# Fitting a minibinder to the helices and loops of a TPR domain protein

The target surface covered by this binder is made of several helices and a neighbouring loop, with a mix of polar, charged and hydrophobic side chains. It belongs to the Ancillary SecYEG translocon subunit/Cell division coordinator CpoB TPR domain-containing protein from unclassified Candidatus Tectomicrobia. All structures and binding effects described here come from computation, and none has been measured.

The target sequence is: MARTIRQQIKQPDAFQTAGFQGMAWLQAHASHILLAGAAVLAAAGGAWGYGYWAAKNQEKASIAYMLAEEAKGPEEIEALRRTALQYPATRSGVMARLDLAGKLREGGQLPGAEQEYRIVLGSGAAVPMDKELAQRGLAAVLEAQGKCPEAVAIWREILARGSLISQEDLYLAVTSCQEKAGQPQEAAKTLEEFSQKFPRSPFLSEIHRERLDRLAKPAAKAAPASPAKPAK

The 74-residue minibinder starts as: DKKEELEEKKEKLLSMFVEIKILFKFLPIVMSGTSPSPKSEEKLRELTEEIIEGSEEFFELAEEFIELKKEVEE

This is the structural model for those sequences.
Amino acid sequence: MARTIRQQIKQPDAFQTAGFQGMAWLQAHASHILLAGAAVLAAAGGAWGYGYWAAKNQEKASIAYMLAEEAKGPEEIEALRRTALQYPATRSGVMARLDLAGKLREGGQLPGAEQEYRIVLGSGAAVPMDKELAQRGLAAVLEAQGKCPEAVAIWREILARGSLISQEDLYLAVTSCQEKAGQPQEAAKTLEEFSQKFPRSPFLSEIHRERLDRLAKPAAKAAPASPAKPAK
Amino acid sequence: DKKEELEEKKEKLLSMFVEIKILFKFLPIVMSGTSPSPKSEEKLRELTEEIIEGSEEFFELAEEFIELKKEVEE
Repeated sequence: MARTIRQQIKQPDAFQTAGFQGMAWLQAHASHILLAGAAVLAAAGGAWGYGYWAAKNQEKASIAYMLAEEAKGPEEIEALRRTALQYPATRSGVMARLDLAGKLREGGQLPGAEQEYRIVLGSGAAVPMDKELAQRGLAAVLEAQGKCPEAVAIWREILARGSLISQEDLYLAVTSCQEKAGQPQEAAKTLEEFSQKFPRSPFLSEIHRERLDRLAKPAAKAAPASPAKPAK
Repeated sequence: DKKEELEEKKEKLLSMFVEIKILFKFLPIVMSGTSPSPKSEEKLRELTEEIIEGSEEFFELAEEFIELKKEVEE
């Protein structure tokens, strides 16, 4: 019994058998290894080809955007629309859509402007700055449509995230829209939050002056209030 | 060949110019705040760096374009 165990442990056939089993395993999996290698090469080739196409597409989009900006009046709007539709997955296509939305808003076509801003917000090609500009434009459209609760929600979202541009103007926009919506208690809360976050803001000094002017006005029940005249 | 290469460099220069223009459109927007936030200050630095780097790349390619144009016109 002991001799048999030692013979089994020392026999070269154990090493040779393990080596053959390892080689058989490699041969059995050779097709999977080759397929995996081919898949990696196909993915790399596809990524390279997509990268070349994307770069050329970006160049075409940038040229189309530049030409659209040079057009005038209704032709500019149509050229911006074509650029945005033709190159939606490019930065220049996103910029064309932002410009289009702005021109639709300025022209009073508020539903069309809203649609274009929302498309920018859903775009994978839009960077955070583009999305903040779209949010600000969308909120302005909603305010112009009298939809202040929705506009306030958007401005609050920018404030919660931290604006890439400025936060003081957002507080003023929220306050103004809340006053227009008949929510003066909510507007006062917004102004208090503003004063705590930006105690040295120049806008805060103007707001305090306007509040003092309103307190100094006679009690006007049904009469329209005149705008407060700023202190000189 | 060389004429085709010249046209490709021209198209690339035009697209780089547009990209730089977009950065310059953002610059006054980010600067418009009366009290800059930490995020807006970082964005301003990023924009400035992108403009500088993009301009350097643009002028390098513009030099290559000018040299190639001279070769084509000889």

Each variant makes one substitution in the parent, the best binder so far. The starting design cannot be placed reliably on the target.

## The middle of the binder's first helix

Would swapping the starting design for the Ser15Gly variant improve our binder? No, it is a predicted setback. Neither design has a dependable placement, so contacts cannot explain the result. Glycine's flexible backbone may destabilise the first helix. Ser15 stays.

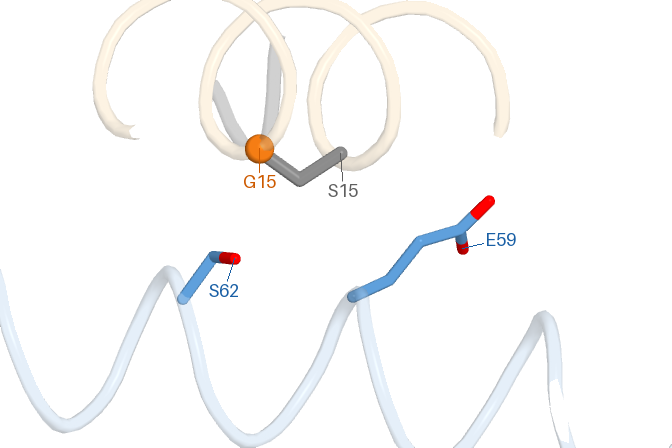
Binder Ser15Gly is shown with the old side chain in gray, the new residue in orange, and target Glu59 and Ser62 in blue. In every panel, a dashed line is a polar contact in that particular model; the text follows the consensus of the predictions, so the two can differ.

How would you characterise the effect of Lys21Glu on binding? It is unfavourable: predicted binding suffers. The substitution reverses a charge on the first helix, but with both designs uncertainly placed, no particular contact accounts for the loss. The parent keeps Lys21.

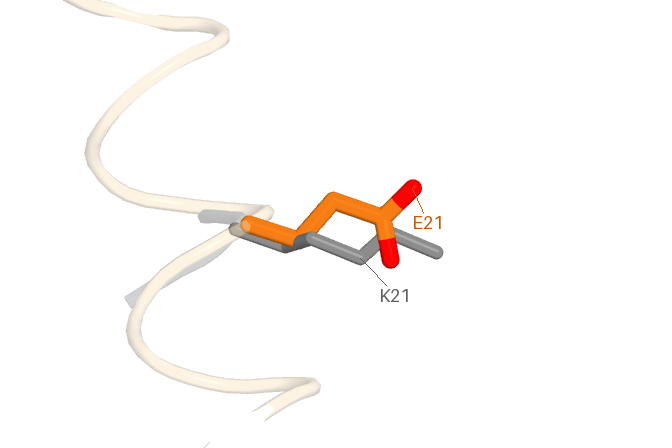
Binder Lys21Glu is shown with the parent laid onto the variant's pose and no target residue close enough to draw.

Does binding survive Glu19Gln intact? Yes, and it is predicted to improve. The binder now takes a well-defined position, with Gln19 hydrogen-bonding to target Ser62 and Ser92. Glutamine keeps glutamate's reach, drops its charge and can donate hydrogen bonds as well as accept them, which probably suits these neutral hydroxyls. This variant becomes the parent.

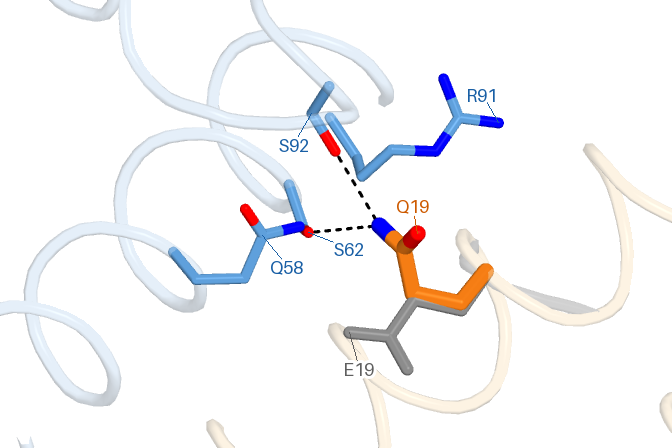
Binder Glu19Gln appears with target Gln58, Ser62, Arg91 and Ser92.

## Around target Met129

Is the Phe26Leu variant's binding stronger or weaker? Neither: it is predicted to be about equal. Phe26, late in the binder's first helix, rests against target Met95, Met129 and Leu133. Leucine keeps only Met129, and binder Val18 also loses contact with target Tyr65. A somewhat smaller hydrophobic group apparently suffices, but the parent retains Phe26.

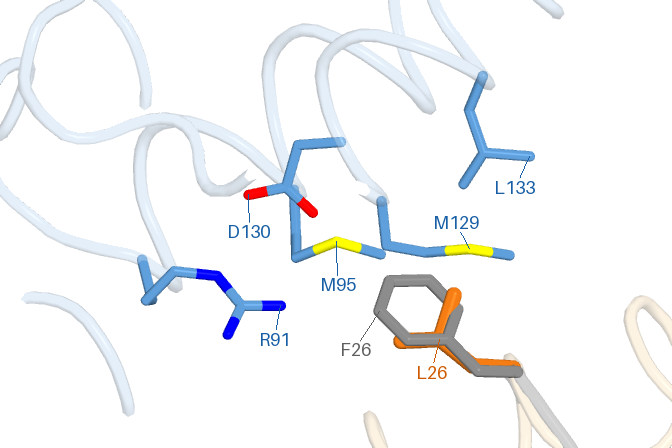
Binder Phe26Leu appears with target Arg91, Met95, Met129, Asp130 and Leu133.

Would trading the parent for the Lys43Asn variant help? Yes, it is a predicted improvement. On the binder's second helix, Lys43 lies against target Met129 and Leu164. Asparagine gives up Met129, stays against Leu164 and adds a hydrogen bond to that residue's backbone. A short amide may secure this loop better than a long, flexible lysine. Asn43 is carried forward.

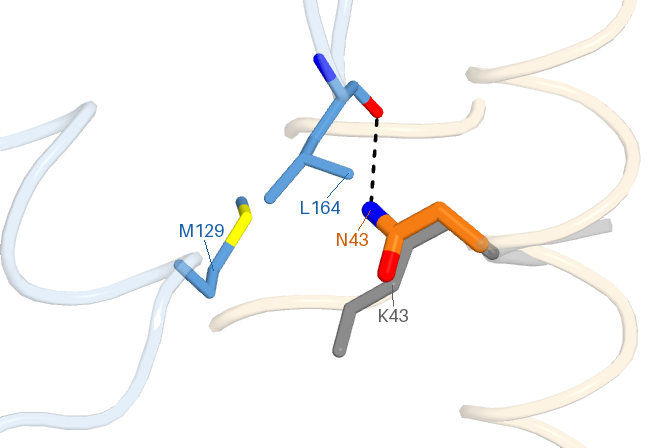
Binder Lys43Asn is drawn beside target Met129 and Leu164.

## Beside target Glu59

What effect does Lys12Leu have on binding? A very unfavourable one: modelled binding suffers badly. Lys12, on the binder's first helix, touches target Glu59, and with leucine the complex is no longer reliably defined. Leucine offers an acidic neighbour neither positive charge nor hydrogen bonding, which may explain the loss. Lys12 stays.

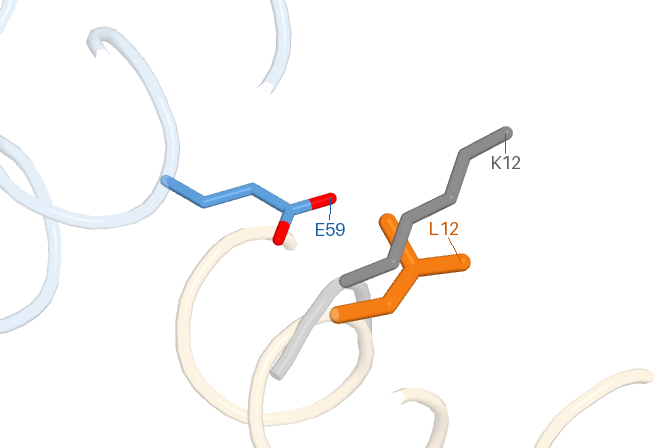
Binder Lys12Leu is drawn with target Glu59.

## The target loop around Leu164

Does binding come through Ser40Asp intact? No, it is predicted to weaken sharply. Ser40, on the binder's second helix, sits against target Leu164 and Ile165, whereas the variant finds no convincing placement. Pressing a carboxylate against hydrophobic side chains likely strips it of water without compensation. The substitution is dropped.

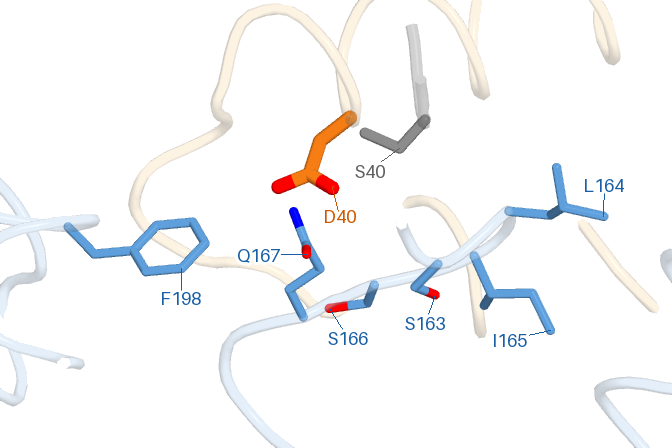
Binder Ser40Asp appears with target Ser163, Leu164, Ile165, Ser166, Gln167 and Phe198.

Which word fits the Asn43Asp variant's binding, stronger or weaker? Weaker, by a large predicted margin. Binder Asn43 touches target Leu164 and hydrogen-bonds to its backbone, but aspartate leaves the whole arrangement uncertain. The side chains are nearly the same shape, so the likely cause is the added negative charge or the missing hydrogen-bond donor. Asn43 remains.

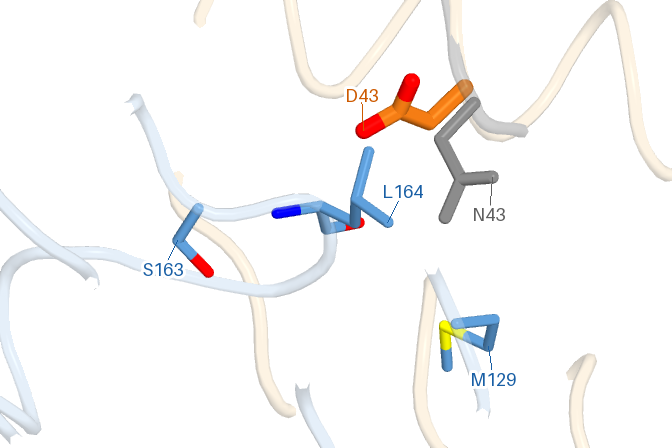
Binder Asn43Asp is laid onto the parent's pose, beside target Met129, Ser163 and Leu164.

## Around target Met95

Would the Phe26Ala variant be an upgrade on the parent? No, it is a major predicted setback. Alanine's methyl group has little of the reach that lets binder Phe26 meet target Met95, Met129 and Leu133, and the variant has no trustworthy position. Since leucine is tolerated, this site seems to need hydrophobic bulk more than an aromatic ring. Phe26 is kept.

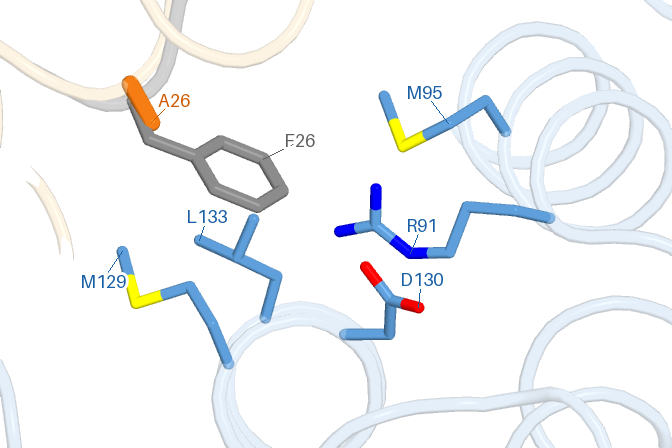
Binder Phe26Ala is laid onto the parent's pose, with target residues including Met95, Met129 and Leu133.

How would you describe the effect of Lys25Arg? It is strongly unfavourable for predicted binding. Lys25, on the binder's first helix, hydrogen-bonds to target Tyr65 and forms salt bridges with target Glu69 and Asp99. Arginine preserves the charge, yet no clear binding arrangement emerges. Its broad, flat guanidinium group may not fit where lysine's compact tip does. Lys25 stays.

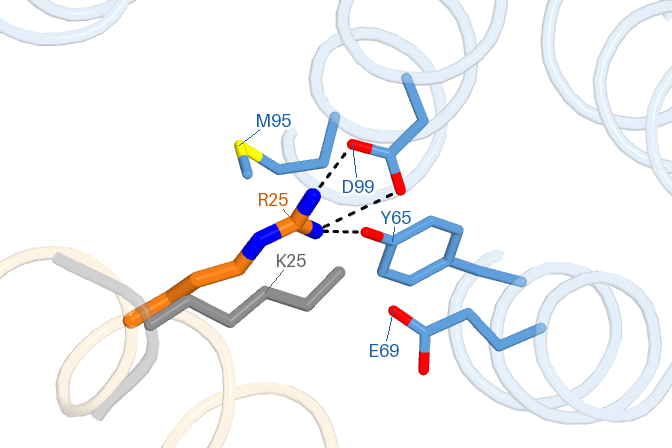
Binder Lys25Arg appears with target Tyr65, Glu69, Met95 and Asp99.

## Facing target Leu164 and Ile165

Does binding survive Ser40Val? Yes, and it is predicted to improve greatly. Like serine, valine sits against target Leu164 and Ile165, while neighbouring binder Lys39 gains a hydrogen bond to the backbone of target Gly162. A compact nonpolar side chain probably matches this hydrophobic spot better and may help seat the second helix against the loop. This variant becomes the parent, carrying Gln19, Val40 and Asn43.

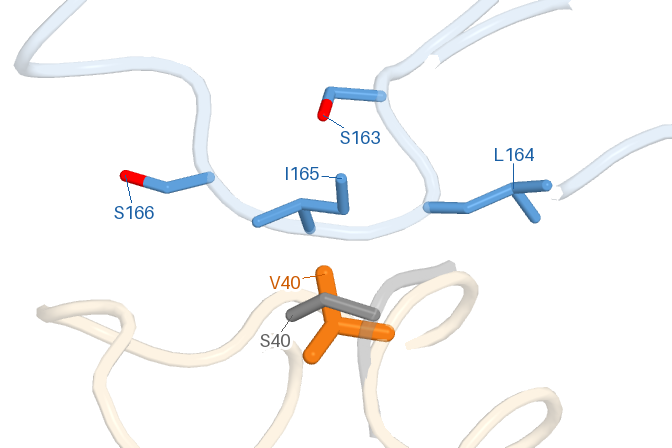
Binder Ser40Val is drawn with target Ser163, Leu164, Ile165 and Ser166.

## The target helix from Glu59 to Glu69

Does the Glu11Asn variant bind more strongly or more weakly? Neither, as the predictions are about level. Both side chains lean on target Ile63 from the binder's first helix, suggesting that this contact needs neither glutamate's charge nor its full length. The parent keeps Glu11.

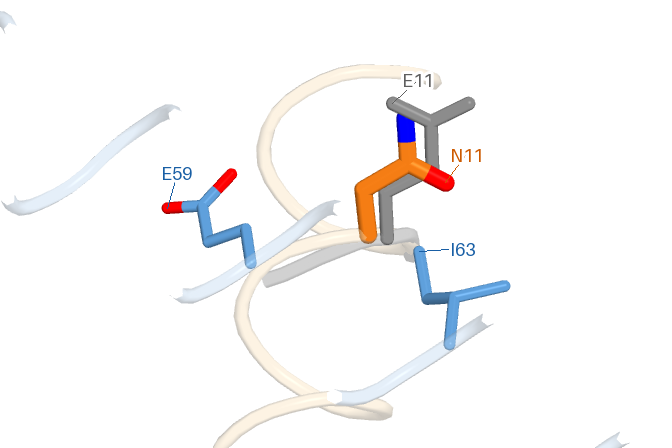
Binder Glu11Asn appears beside target Glu59 and Ile63.

Would Lys21Glu, made in the current parent, give us a better binder? No, the predicted setback is large. Here binder Lys21 forms a salt bridge with target Glu69, and the variant loses its well-defined placement. Glutamate presumably turns attraction into repulsion, which is also consistent with its poor showing in the starting design. Lys21 remains.

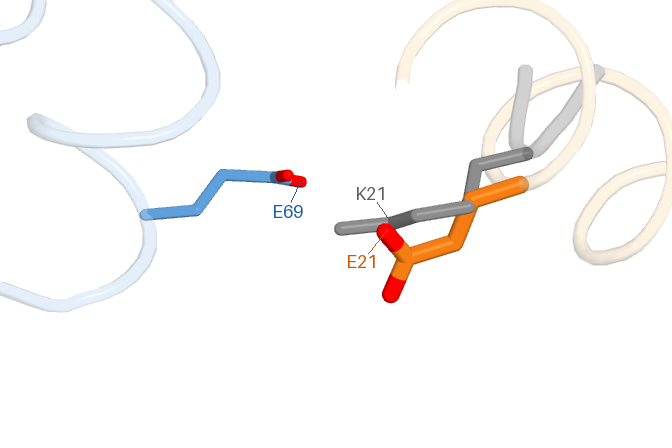
Binder Lys21Glu is laid onto the parent's pose, next to target Glu69.

What does Lys12His do to binding? Its effect is neutral: predicted binding is essentially unaltered. Histidine keeps lysine's contact with target Glu59 and adds a hydrogen bond to it. Together with the leucine result, this suggests that a polar partner for Glu59 matters more than lysine itself. The parent is unchanged.

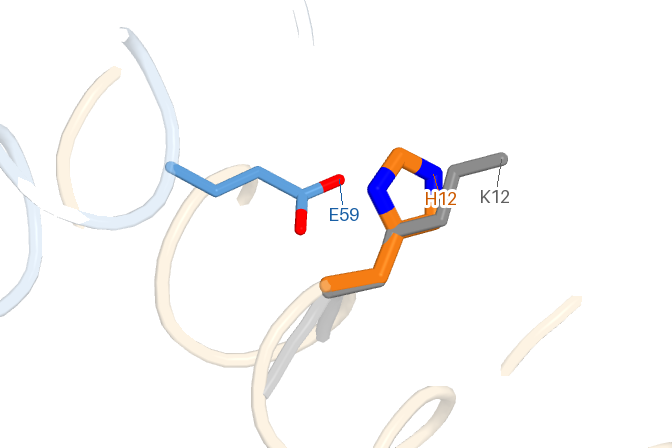
Binder Lys12His is shown with target Glu59.

Does binding hold up after Gln19His? No, it weakens greatly in the prediction. Binder Gln19 hydrogen-bonds to target Ser62 and Ser92, while histidine makes no consistent contact with the target. Its rigid ring probably cannot put polar atoms where the amide does, so merely avoiding glutamate's charge seems insufficient. Gln19 is retained.

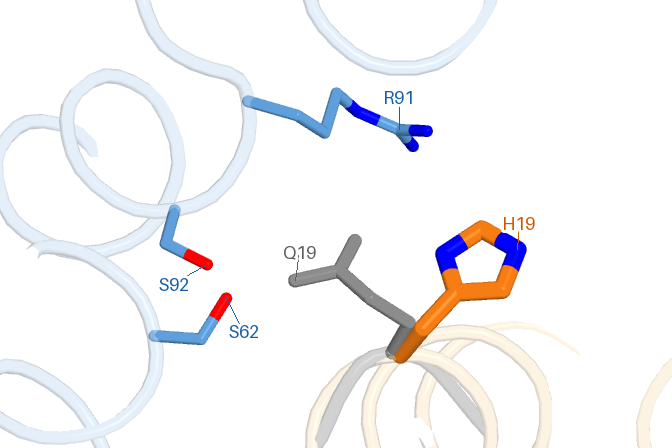
Binder Gln19His appears with target Ser62, Arg91 and Ser92.

## The backbone of the target loop

Would you call the Val40His variant's binding stronger or weaker? Weaker, according to the prediction. Histidine keeps valine's contacts with target Leu164 and Ile165 and hydrogen-bonds to the Ile165 backbone. Binder Ser37 gains a hydrogen bond to the backbone of target Ser163, and binder Lys39 now touches target Arg161.

However, Lys39 loses its hydrogen bond to target Gly162 and its contact with target Leu164, and binder Ile29 parts from target Met129. The larger ring seems to shift the interface at a cost that the new bonds do not repay. Val40 stays.

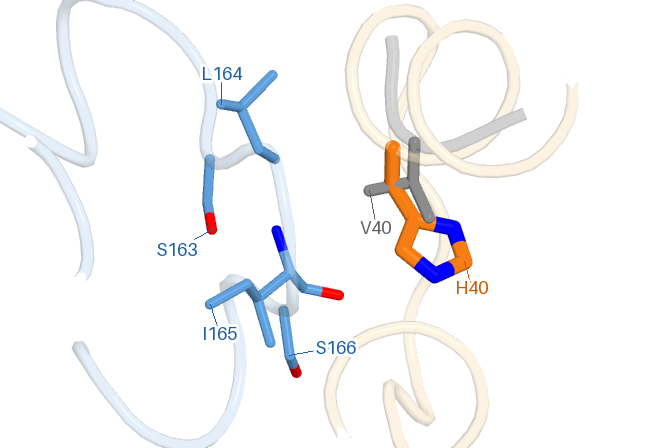
Binder Val40His is shown with target Ser163, Leu164, Ile165 and Ser166.

## The binding face of the first helix

Would replacing the parent with the Ser15Ala variant help? No, it is predicted to be a lateral change. Binder Ser15 touches target Glu59 and hydrogen-bonds to target Ser62, while alanine keeps only the Glu59 contact. The hydroxyl thus looks dispensable, and glycine's earlier setback, though in a different parent, may reflect its flexibility. Ser15 is kept.

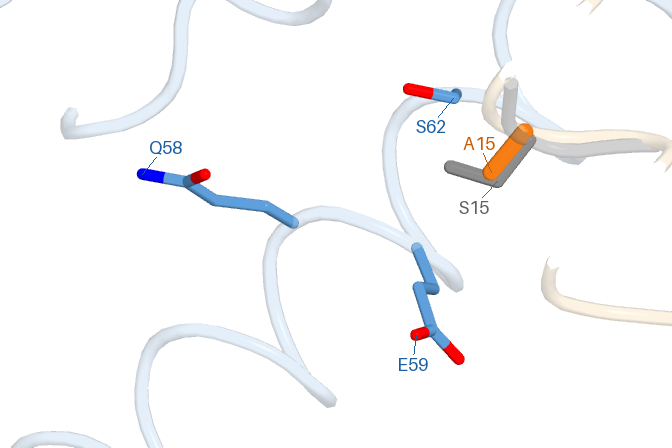
Binder Ser15Ala appears with target Gln58, Glu59 and Ser62.

How would you characterise the effect of Phe26Ile? It is neutral, with computed binding about the same. Of phenylalanine's target partners, isoleucine keeps Met129 and loses Met95 and Leu133, while binder Ile29 also loses its contact with Met129. As with leucine, a sizeable hydrophobic side chain reaching Met129 appears sufficient. The parent keeps Phe26.

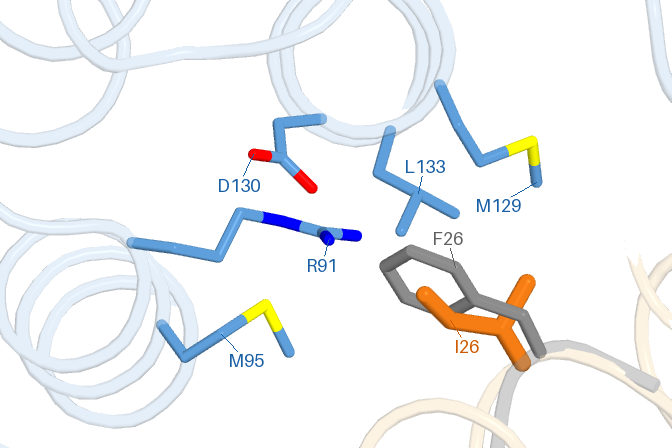
Binder Phe26Ile is drawn with target Arg91, Met95, Met129, Asp130 and Leu133.

## The whole interface

The best design combines Glu19Gln, Ser40Val and Lys43Asn. It has a confidently modelled interface and is predicted to bind far better than the starting design.

Its sequence is: DKKEELEEKKEKLLSMFVQIKILFKFLPIVMSGTSPSPKVEENLRELTEEIIEGSEEFFELAEEFIELKKEVEE

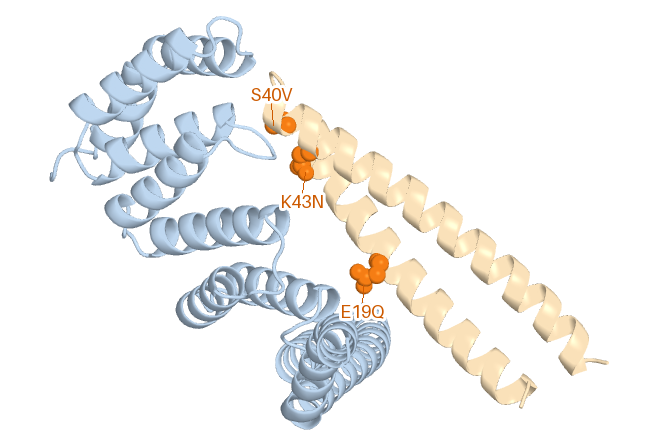
The whole complex shows the target in pale blue and the binder in pale orange, with side chains that differ from the start as orange spheres.

On the binder's first helix, the predictions favour closely matched polar groups: glutamine at 19 for target Ser62 and Ser92, lysine at 21 for target Glu69, and lysine at 25 for target Tyr65, Glu69 and Asp99. They also favour lysine or histidine at 12, beside target Glu59, and a large hydrophobic side chain at 26, against target Met129. Position 11 tolerates asparagine, and 15 tolerates alanine.

On the second helix, they favour compact, uncharged side chains facing the target loop: valine at 40 against Leu164 and Ile165, and asparagine at 43 for the Leu164 backbone. Binder Val18, Ile22, Ile29 and Val30 add hydrophobic contacts, Thr34 and Ser35 hydrogen-bond to target Glu168, and Lys39 reaches the target loop's backbone, although no variant tests these positions.

The predictions favour avoiding negative charge at binder positions 19, 21, 40 and 43, as well as leucine at 12, glycine at 15, histidine at 19 or 40, arginine at 25 and alanine at 26.